Student: The target is a DUF4326 domain-containing protein: MAVLNKHHHGGQIPQGAVNIMRGTLFGNPFVIGRDGDRTEVVEKYRQYLWKRIREDYTFMNAVYKLHGRDLCCCCAPAACHGHVLERAAAWLELRSRPAEENQSDAPAGR

The starting nanobody is: DVQLVESGGGLVQAGGSLGLSCAASGTISNVMNVGWYRQAPGKQREMVATSRIDGSTRYADSAKGRFTISRDNAKNTVYLQMNSLKPEDTAVYYCNYNMLDRNLRRVDYWGQGTQVTVSS

This is the structural model for those sequences.
């Protein structure tokens, strides 16, 4: 699972990757400049994402289904909301395992 | 504050079928996994069938091809259809709901169990 930049792929979303840019279900509603610098905007997205995961089962399931998939944005490898989504998907996958499975420590960064 | 109510157990002849159900009530949210487990006398509890939040299923080797897990999310109910039953399927069957609480911590809920007895 990786965060890809469409500008490194001919301006197109690579086959099999999920578009996470603005205008999609996974888009970041916070704008650099208007809502803070890049770091502040990504942190606002993190809080927004986890609030939405707690409150909306359909959205949580959509994030869960990102696990193992490449995510495509326009700003990687610079910090972006794609890394937040990547961590959230991994966290949810670990929590969905059967009761009998041995669970290791979850990845940091929920 | 979730309660699980199991039903459908009983006595059946080998080769027969039973359908188990498990209705969940209370504050149901963020169900990550549901499943059926069984424990025969003198044995450890074992997984029989599970279903994750995306609907994917997993079966024990002893159940594949004979048992089917399904769920009705509108009713918060999970089912186990058991066909071609064998005496070795005799056990107490438990349902399990794996949920996340409001702090996103894993919580497992278990039913009281329902006896399935398969006579030869």
């Amino acid at each position: 699972m990786a965060v890809l930049n469409k500008h490194h792929h001919g301006g197109q979303i690579p086959q099999g990757a999920v578009n996470i840019m603005r205008g999609t279900l996974f888009g970041n509603p916070f704008v650099i400049g208007r809502d803070g610098d890049r770091t502040e905007v990504v942190e606002k997205y993190r809080q927004y994402l986890w609030k939405r995961i707690r409150e909306d089962y359909t959205f949580m399931n959509a994030v869960y289904k990102l696990h193992g998939r490449d995510l495509c944005c326009c700003c990687a490898p610079a910090a972006c909301h794609g890394h937040v989504l990547e961590r959230a998907a991994a966290w949810l996958e670990l929590r969905s395992r059967p009761a009998e499975e041995n669970q290791s420590d979850a990845p940091a960064g929920r | 504050d979730v309660q699980l109510v199991e039903s459908g157990g009983g006595l059946v002849q080998a080769g027969g079928s039973l359908g188990l159900s498990c209705a969940a009530s209370g504050t149901i949210s963020n169900v990550m996994n549901v499943g059926w487990y069984r424990q025969a006398p003198g044995k450890q509890r074992e997984m029989v069938a599970t279903s994750r939040i995306d609907g994917s299923t997993r079966y024990a080797d002893s159940a594949k091809g004979r048992f089917t897990i399904s769920r009705d999310n509108a009713k918060n109910t999970v089912y186990l259809q058991m066909n071609s039953l064998k005496p070795e399927d005799t056990a107490v069957y438990y349902c399990n709901y794996n949920m996340l609480d409001r702090n996103l911590r894993r919580v497992d809920y278990w039913g009281q169990g329902t006896q399935v007895t398969v006579s030869s």

Tutor: All structures and binding outcomes here are computed predictions, not laboratory measurements.

Student: In the first trial, is S29→Y + T50→M likely to harm binding?

Tutor: No, it likely helps, and becomes the current lead. In CDR1, neither S29 nor Y29 touches the target steadily; in CDR2, methionine rests on target P98 as threonine does. Binder Y37 and M47 also reach P98, but neither mutation can be credited separately.

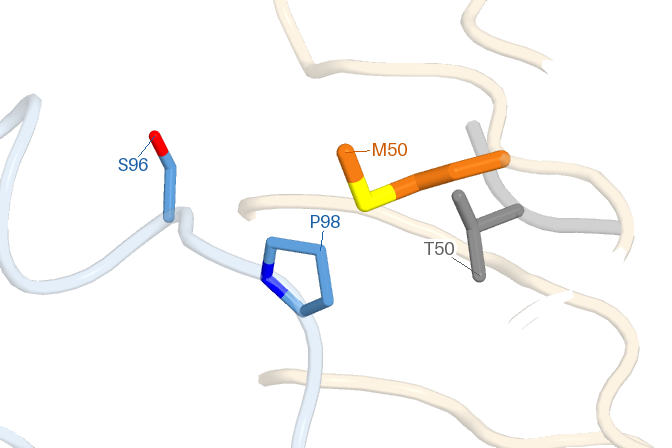
T50→M beside target S96 and P98, with the old side chain gray, the new orange and the target blue. In every panel, a dashed line is a polar contact in that particular model; the discussion ignores those that don't recur across predictions.

Student: Is N33→D + L100→F better, worse or the same?

Tutor: Far worse, in prediction. In the lead, CDR1's N33 hydrogen-bonds to the target's S96 backbone, and CDR3's L100 lies against target M60 and R95. The variant cannot be placed reliably, so its contacts are unknown.

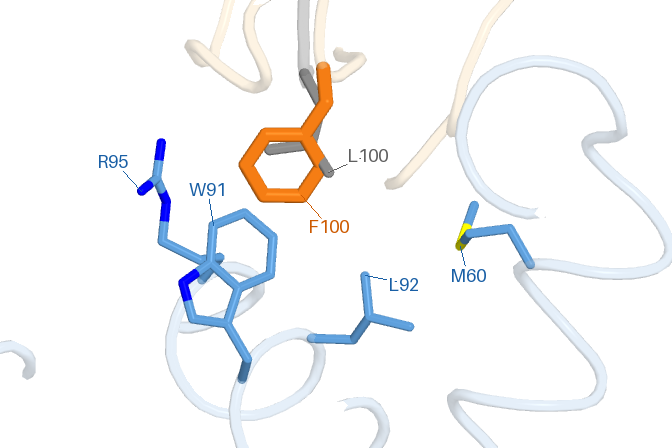
L100→F with target M60, W91, L92 and R95.

Student: Does I53→V + D54→S make the association less stable?

Tutor: Yes, predicted stability falls sharply. In CDR2, I53 touches target Y57, M60, N61 and Y64, while valine keeps only Y64. Binder D54 meets target Y64 and K65, while serine just grazes Y64. Both smaller side chains seem to leave this helix less covered.

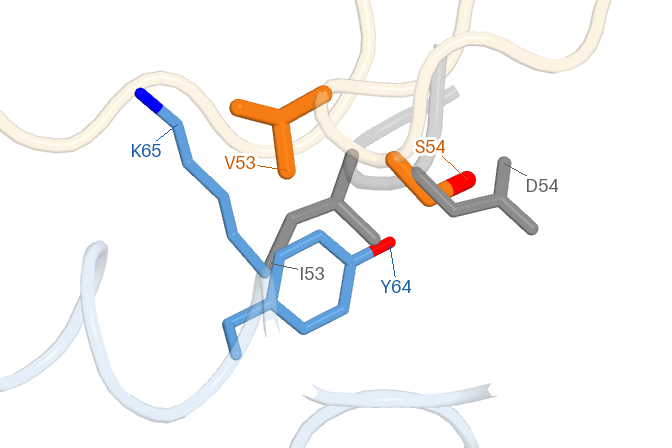
I53→V + D54→S near target Y64 and K65, with the old binder overlaid on the new pose.

Student: Is R106→G likely to be harmful?

Tutor: Yes, likely harmful. This CDR3 arginine hydrogen-bonds to the target backbone at R95 and R97. Glycine has no side chain to donate those bonds and only brushes R95.

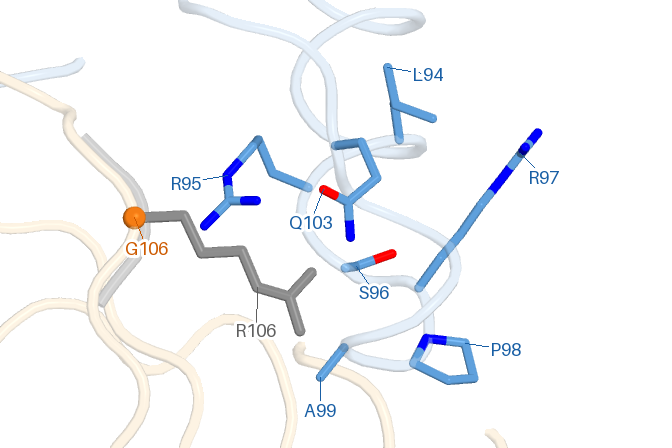
R106→G beside target R95, S96 and R97.

Student: How does D108→H compare with the current lead?

Tutor: It is predicted to be worse. Histidine at this CDR3 position sits against target A99, which aspartate hardly reaches. However, binder R106 loses its bond to target R97, and binder L104 leaves target W91, which may outweigh the gain.

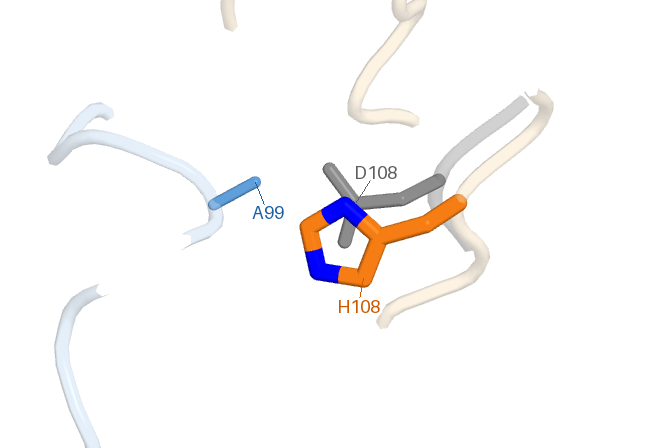
D108→H beside target A99.

Student: Does M32→L destabilize the complex?

Tutor: Yes, the modelled association is less stable. In CDR1, methionine contacts target L92 and S96; leucine keeps S96 but trades L92 for M60 and R95. The backbone hydrogen bond from binder V31 to target Y57 also disappears, a possible cost.

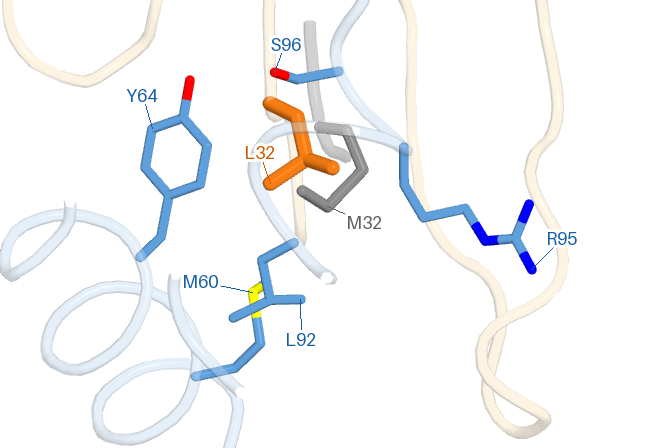
M32→L among target M60, L92, R95 and S96.

Student: Would N30→M + N98→S be expected to hurt binding?

Tutor: Yes, it likely hurts. In CDR1, M30 settles against target I53, Y57 and M60, where asparagine makes only glancing contact. In CDR3, however, S98 lacks N98's hydrogen bond to the target's R95 backbone. The added packing may not repay that loss, though the two effects are not separated.

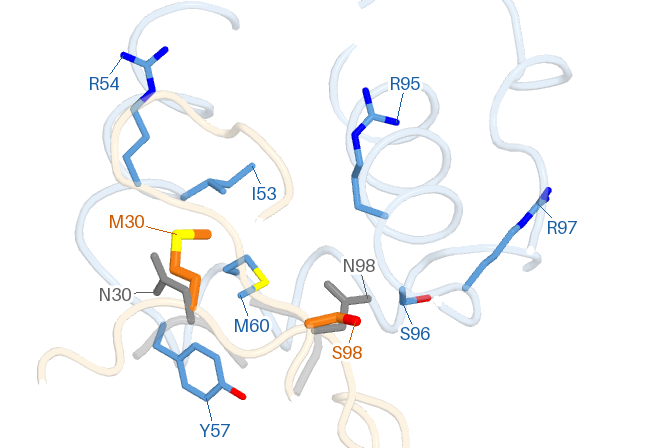
N30→M + N98→S with target I53, Y57, M60 and R95.

Student: Is N30→W + M32→G better, worse or the same?

Tutor: Much worse, by prediction, with no dependable bound arrangement. The lead's N30 skims target Y57 and M60, and its M32 leans on target L92 and S96. Adding bulk at one CDR1 position, removing it at the other, or both could spoil the fit.

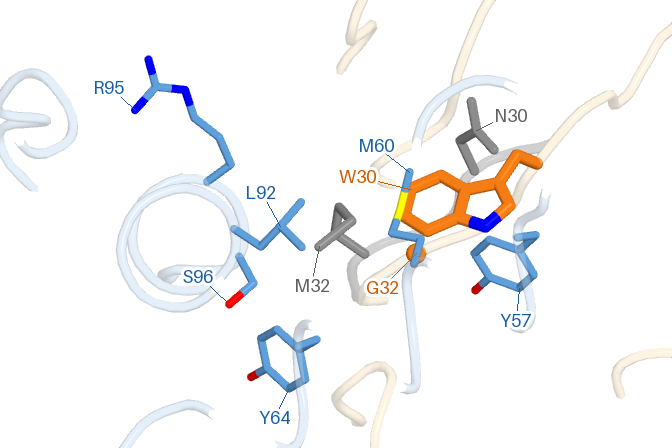
N30→W + M32→G overlaid on the earlier design's pose, near target Y57, M60, L92 and S96.

Student: Does R106→N make the association less stable?

Tutor: Yes, computed stability drops. Arginine bonds to the target backbone at both R95 and R97, whereas asparagine engages only R95, through its backbone and side chain. Framework Y37 also loses target P98 and A99. Together with the glycine result, this suggests that arginine's reach matters.

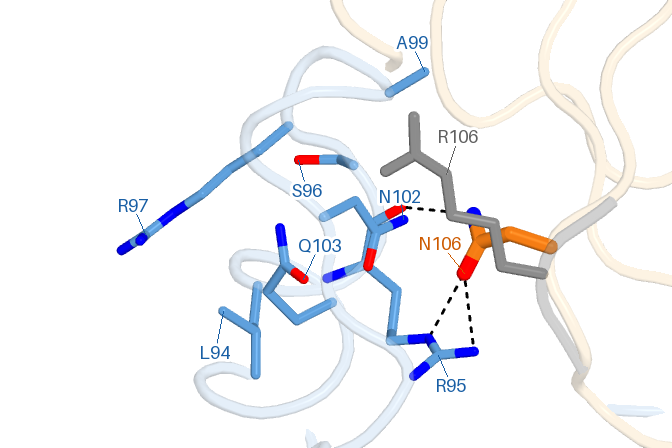
R106→N near target R95, R97 and A99.

Student: Is L104→Q likely to harm binding?

Tutor: Yes, likely severely. This CDR3 leucine nestles against target W50, R54 and W91, and the glutamine variant has no trustworthy placement. Glutamine may position its amide poorly beside those rings, but that need not exclude every polar residue.

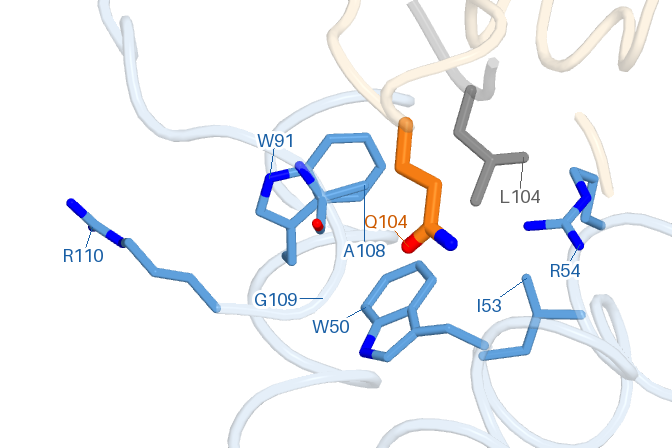
L104→Q among target W50, R54 and W91.

Student: How does N33→D alone compare with the current lead?

Tutor: It is predicted to be far worse, and its position on the target is uncertain. Asparagine's amide can donate a hydrogen bond to the backbone carbonyl of target S96. Aspartate has nearly the same shape but cannot donate, and probably points a negative charge at that oxygen.

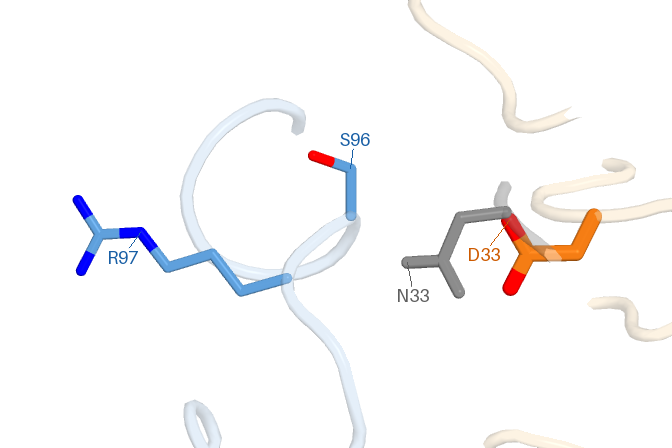
N33→D beside target S96 and R97.

Student: Does R58→Q weaken the association?

Tutor: No, predicted stability is about the same, and the lead stays. This CDR2 arginine touches target P98 and forms a salt bridge with target E101. Glutamine loses the bridge and scarcely meets P98, so those contacts appear dispensable.

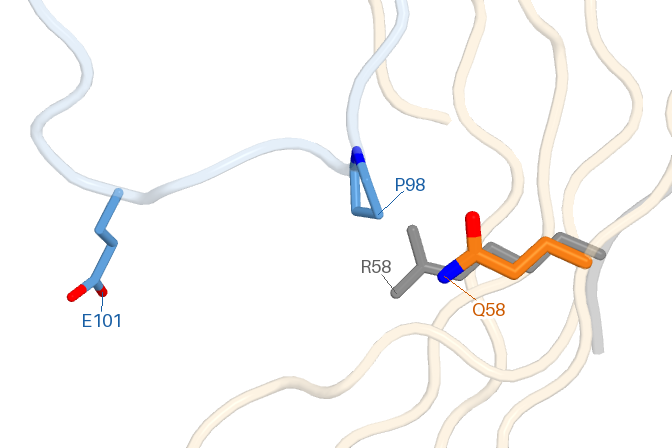
R58→Q with target P98 and E101.

Student: Is L100→F alone likely to be harmful?

Tutor: Yes, likely very harmful. Leucine fits against target M60 and R95, while phenylalanine yields no reliable complex, perhaps because its rigid ring is too large. Each mutation from the second trial is therefore damaging by itself.

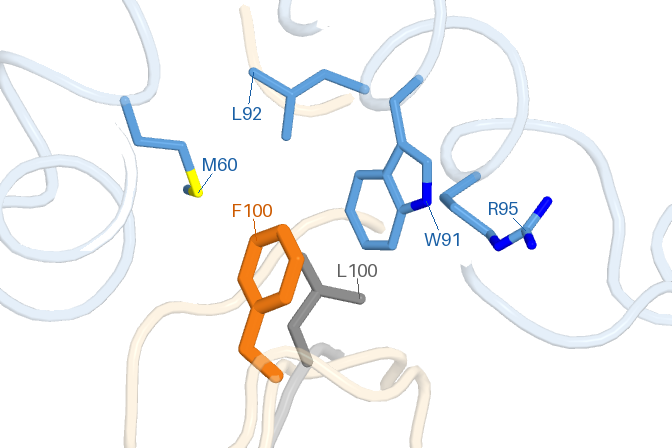
L100→F amid target M60, W91, L92 and R95.

Student: Is I53→V + R102→K better, worse or the same?

Tutor: Worse, in the prediction. Binder V53 retains target N61 and Y64 but gives up Y57 and M60. At CDR3 position 102, both arginine and lysine merely brush target R54. Suspicion falls on the shorter valine, although it is never tried alone.

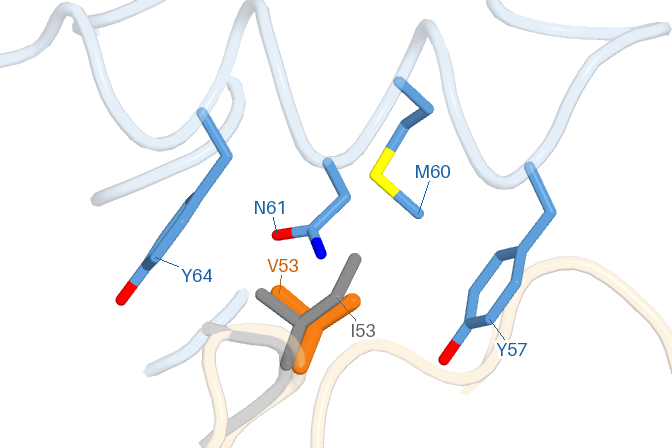
I53→V with target Y57, M60, N61 and Y64.

Student: Does V31→T make the complex less stable?

Tutor: Yes, it is expected to be less stable. In CDR1, V31 hydrogen-bonds through its backbone to target Y57, whereas threonine holds no lasting contact. Both have the same backbone groups, so the added hydroxyl may act by shifting the loop.

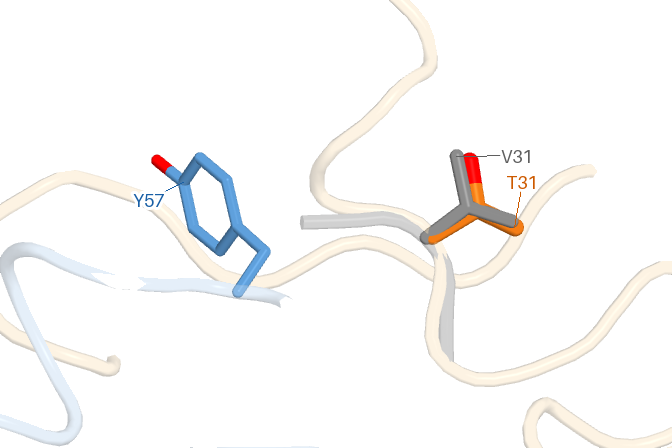
V31→T beside target Y57.

Student: Is M32→L + L104→N likely to harm binding?

Tutor: No, it is likely beneficial, and becomes the current lead. Binder L32 keeps target S96 and exchanges L92 for W91 and R95. Binder N104 leaves W91, stays on target W50 and hydrogen-bonds to target R54. Binder Y29 now reaches target R54 and E55, and binder N30 bonds to the target's I53 backbone.

Since M32→L alone is worse, the gain seems to need N104, by itself or in combination. Perhaps L32 takes over W91 while asparagine, shorter than glutamine, suits R54.

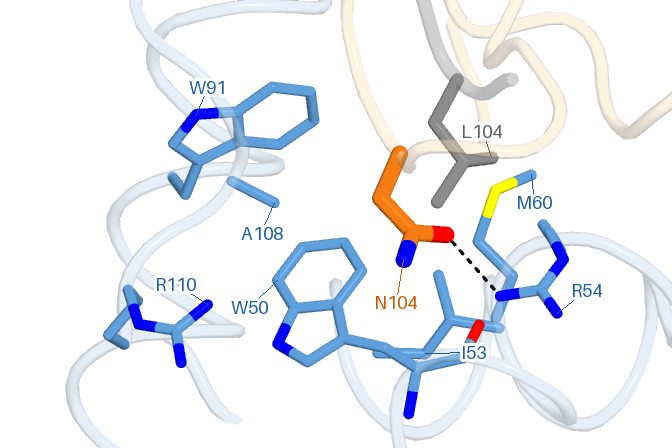
L104→N among target W50, R54 and W91.

Student: How does M50→T compare with the current lead?

Tutor: It is predicted to be better, so this return to the starting residue is carried forward. Both side chains rest on target P98. Binder Y37 gains a hydrogen bond to target E100, and binder R106 one to the target's R97 backbone, though binder N33 loses its own there. The smaller threonine may let this target stretch settle better.

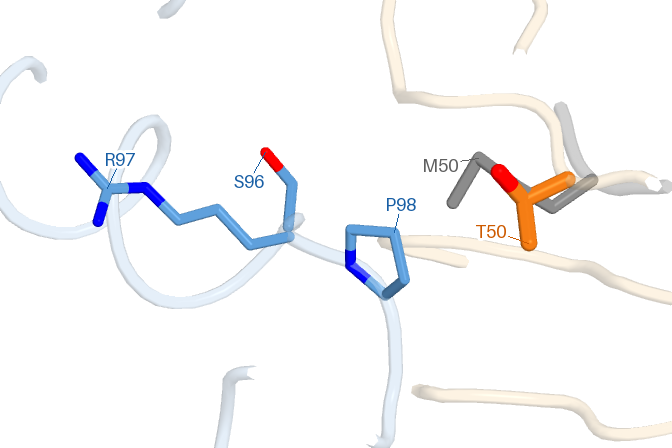
M50→T beside target S96, R97 and P98.

Student: Does R52→Y + R106→Y destabilize the association?

Tutor: Yes, greatly, according to the prediction, which gives no credible placement. In CDR2, R52 forms a salt bridge with target E93 and hydrogen bonds with target Y64 and S96. Binder R106 bonds to the target's R95 and R97 backbone. Tyrosine lacks arginine's charge and multiple donors, so either mutation could be responsible.

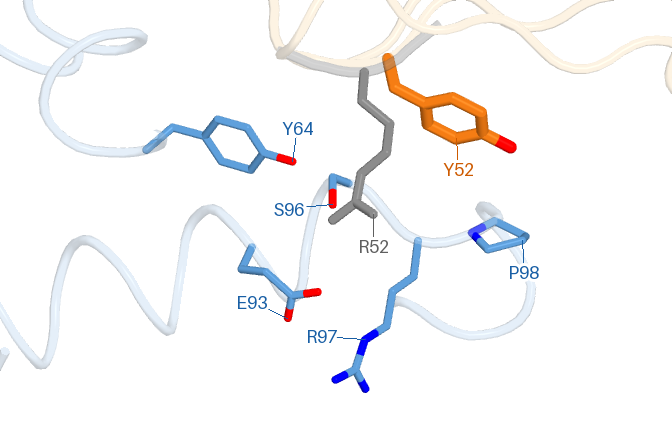
R52→Y with target Y64, E93, S96 and R97.

Student: Is L32→D + R102→W likely to be harmful?

Tutor: Yes, likely very harmful, leaving the binding geometry unresolved. The lead's L32 lies against target W91, R95 and S96, while its R102 only grazes target R54. Burying aspartate's charge is a plausible cause, but tryptophan's bulk may contribute.

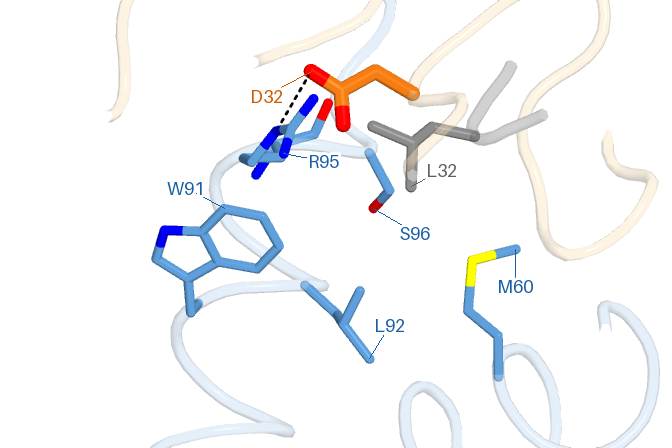
L32→D among target W91, R95 and S96.

Student: Which design is best overall?

Tutor: The one carrying S29→Y + M32→L + L104→N. It is predicted to bind far better than the start, with a confidently modelled interface: DVQLVESGGGLVQAGGSLGLSCAASGTIYNVLNVGWYRQAPGKQREMVATSRIDGSTRYADSAKGRFTISRDNAKNTVYLQMNSLKPEDTAVYYCNYNMLDRNNRRVDYWGQGTQVTVSS

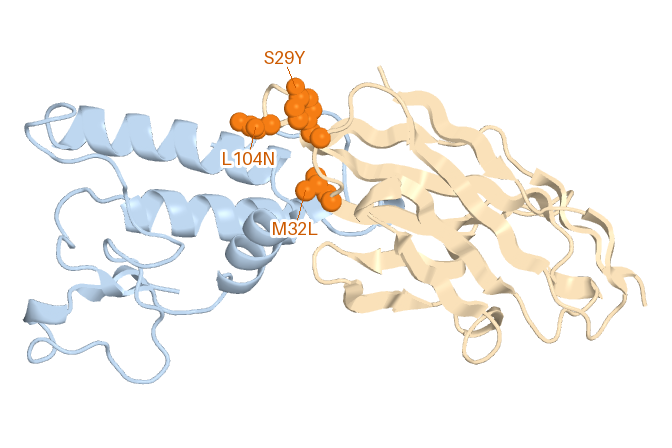
The final complex, with the target pale blue, the binder pale orange and side chains differing from the start as orange spheres.

Student: What does this target want from a binder?

Tutor: The predictions favor hydrogen-bond donors facing the target backbone from R95 to R97, notably binder N33 and R106, with binder R52 pairing with target E93. Against the target's helices, they favor closely fitting aliphatic side chains: isoleucine at binder position 53 and leucine at 100. Binder L32 is favored together with N104, the pair covering target W91, W50 and R54, with binder Y29 beside R54 and T50 on target P98.

They disfavor aspartate at binder position 33, phenylalanine at 100, glutamine at 104, threonine at 31, histidine at 108 and shorter residues at 106. Paired mutations also caution against shrinking 53 or putting glycine or aspartate at 32. The salt bridge from binder R58 appears optional.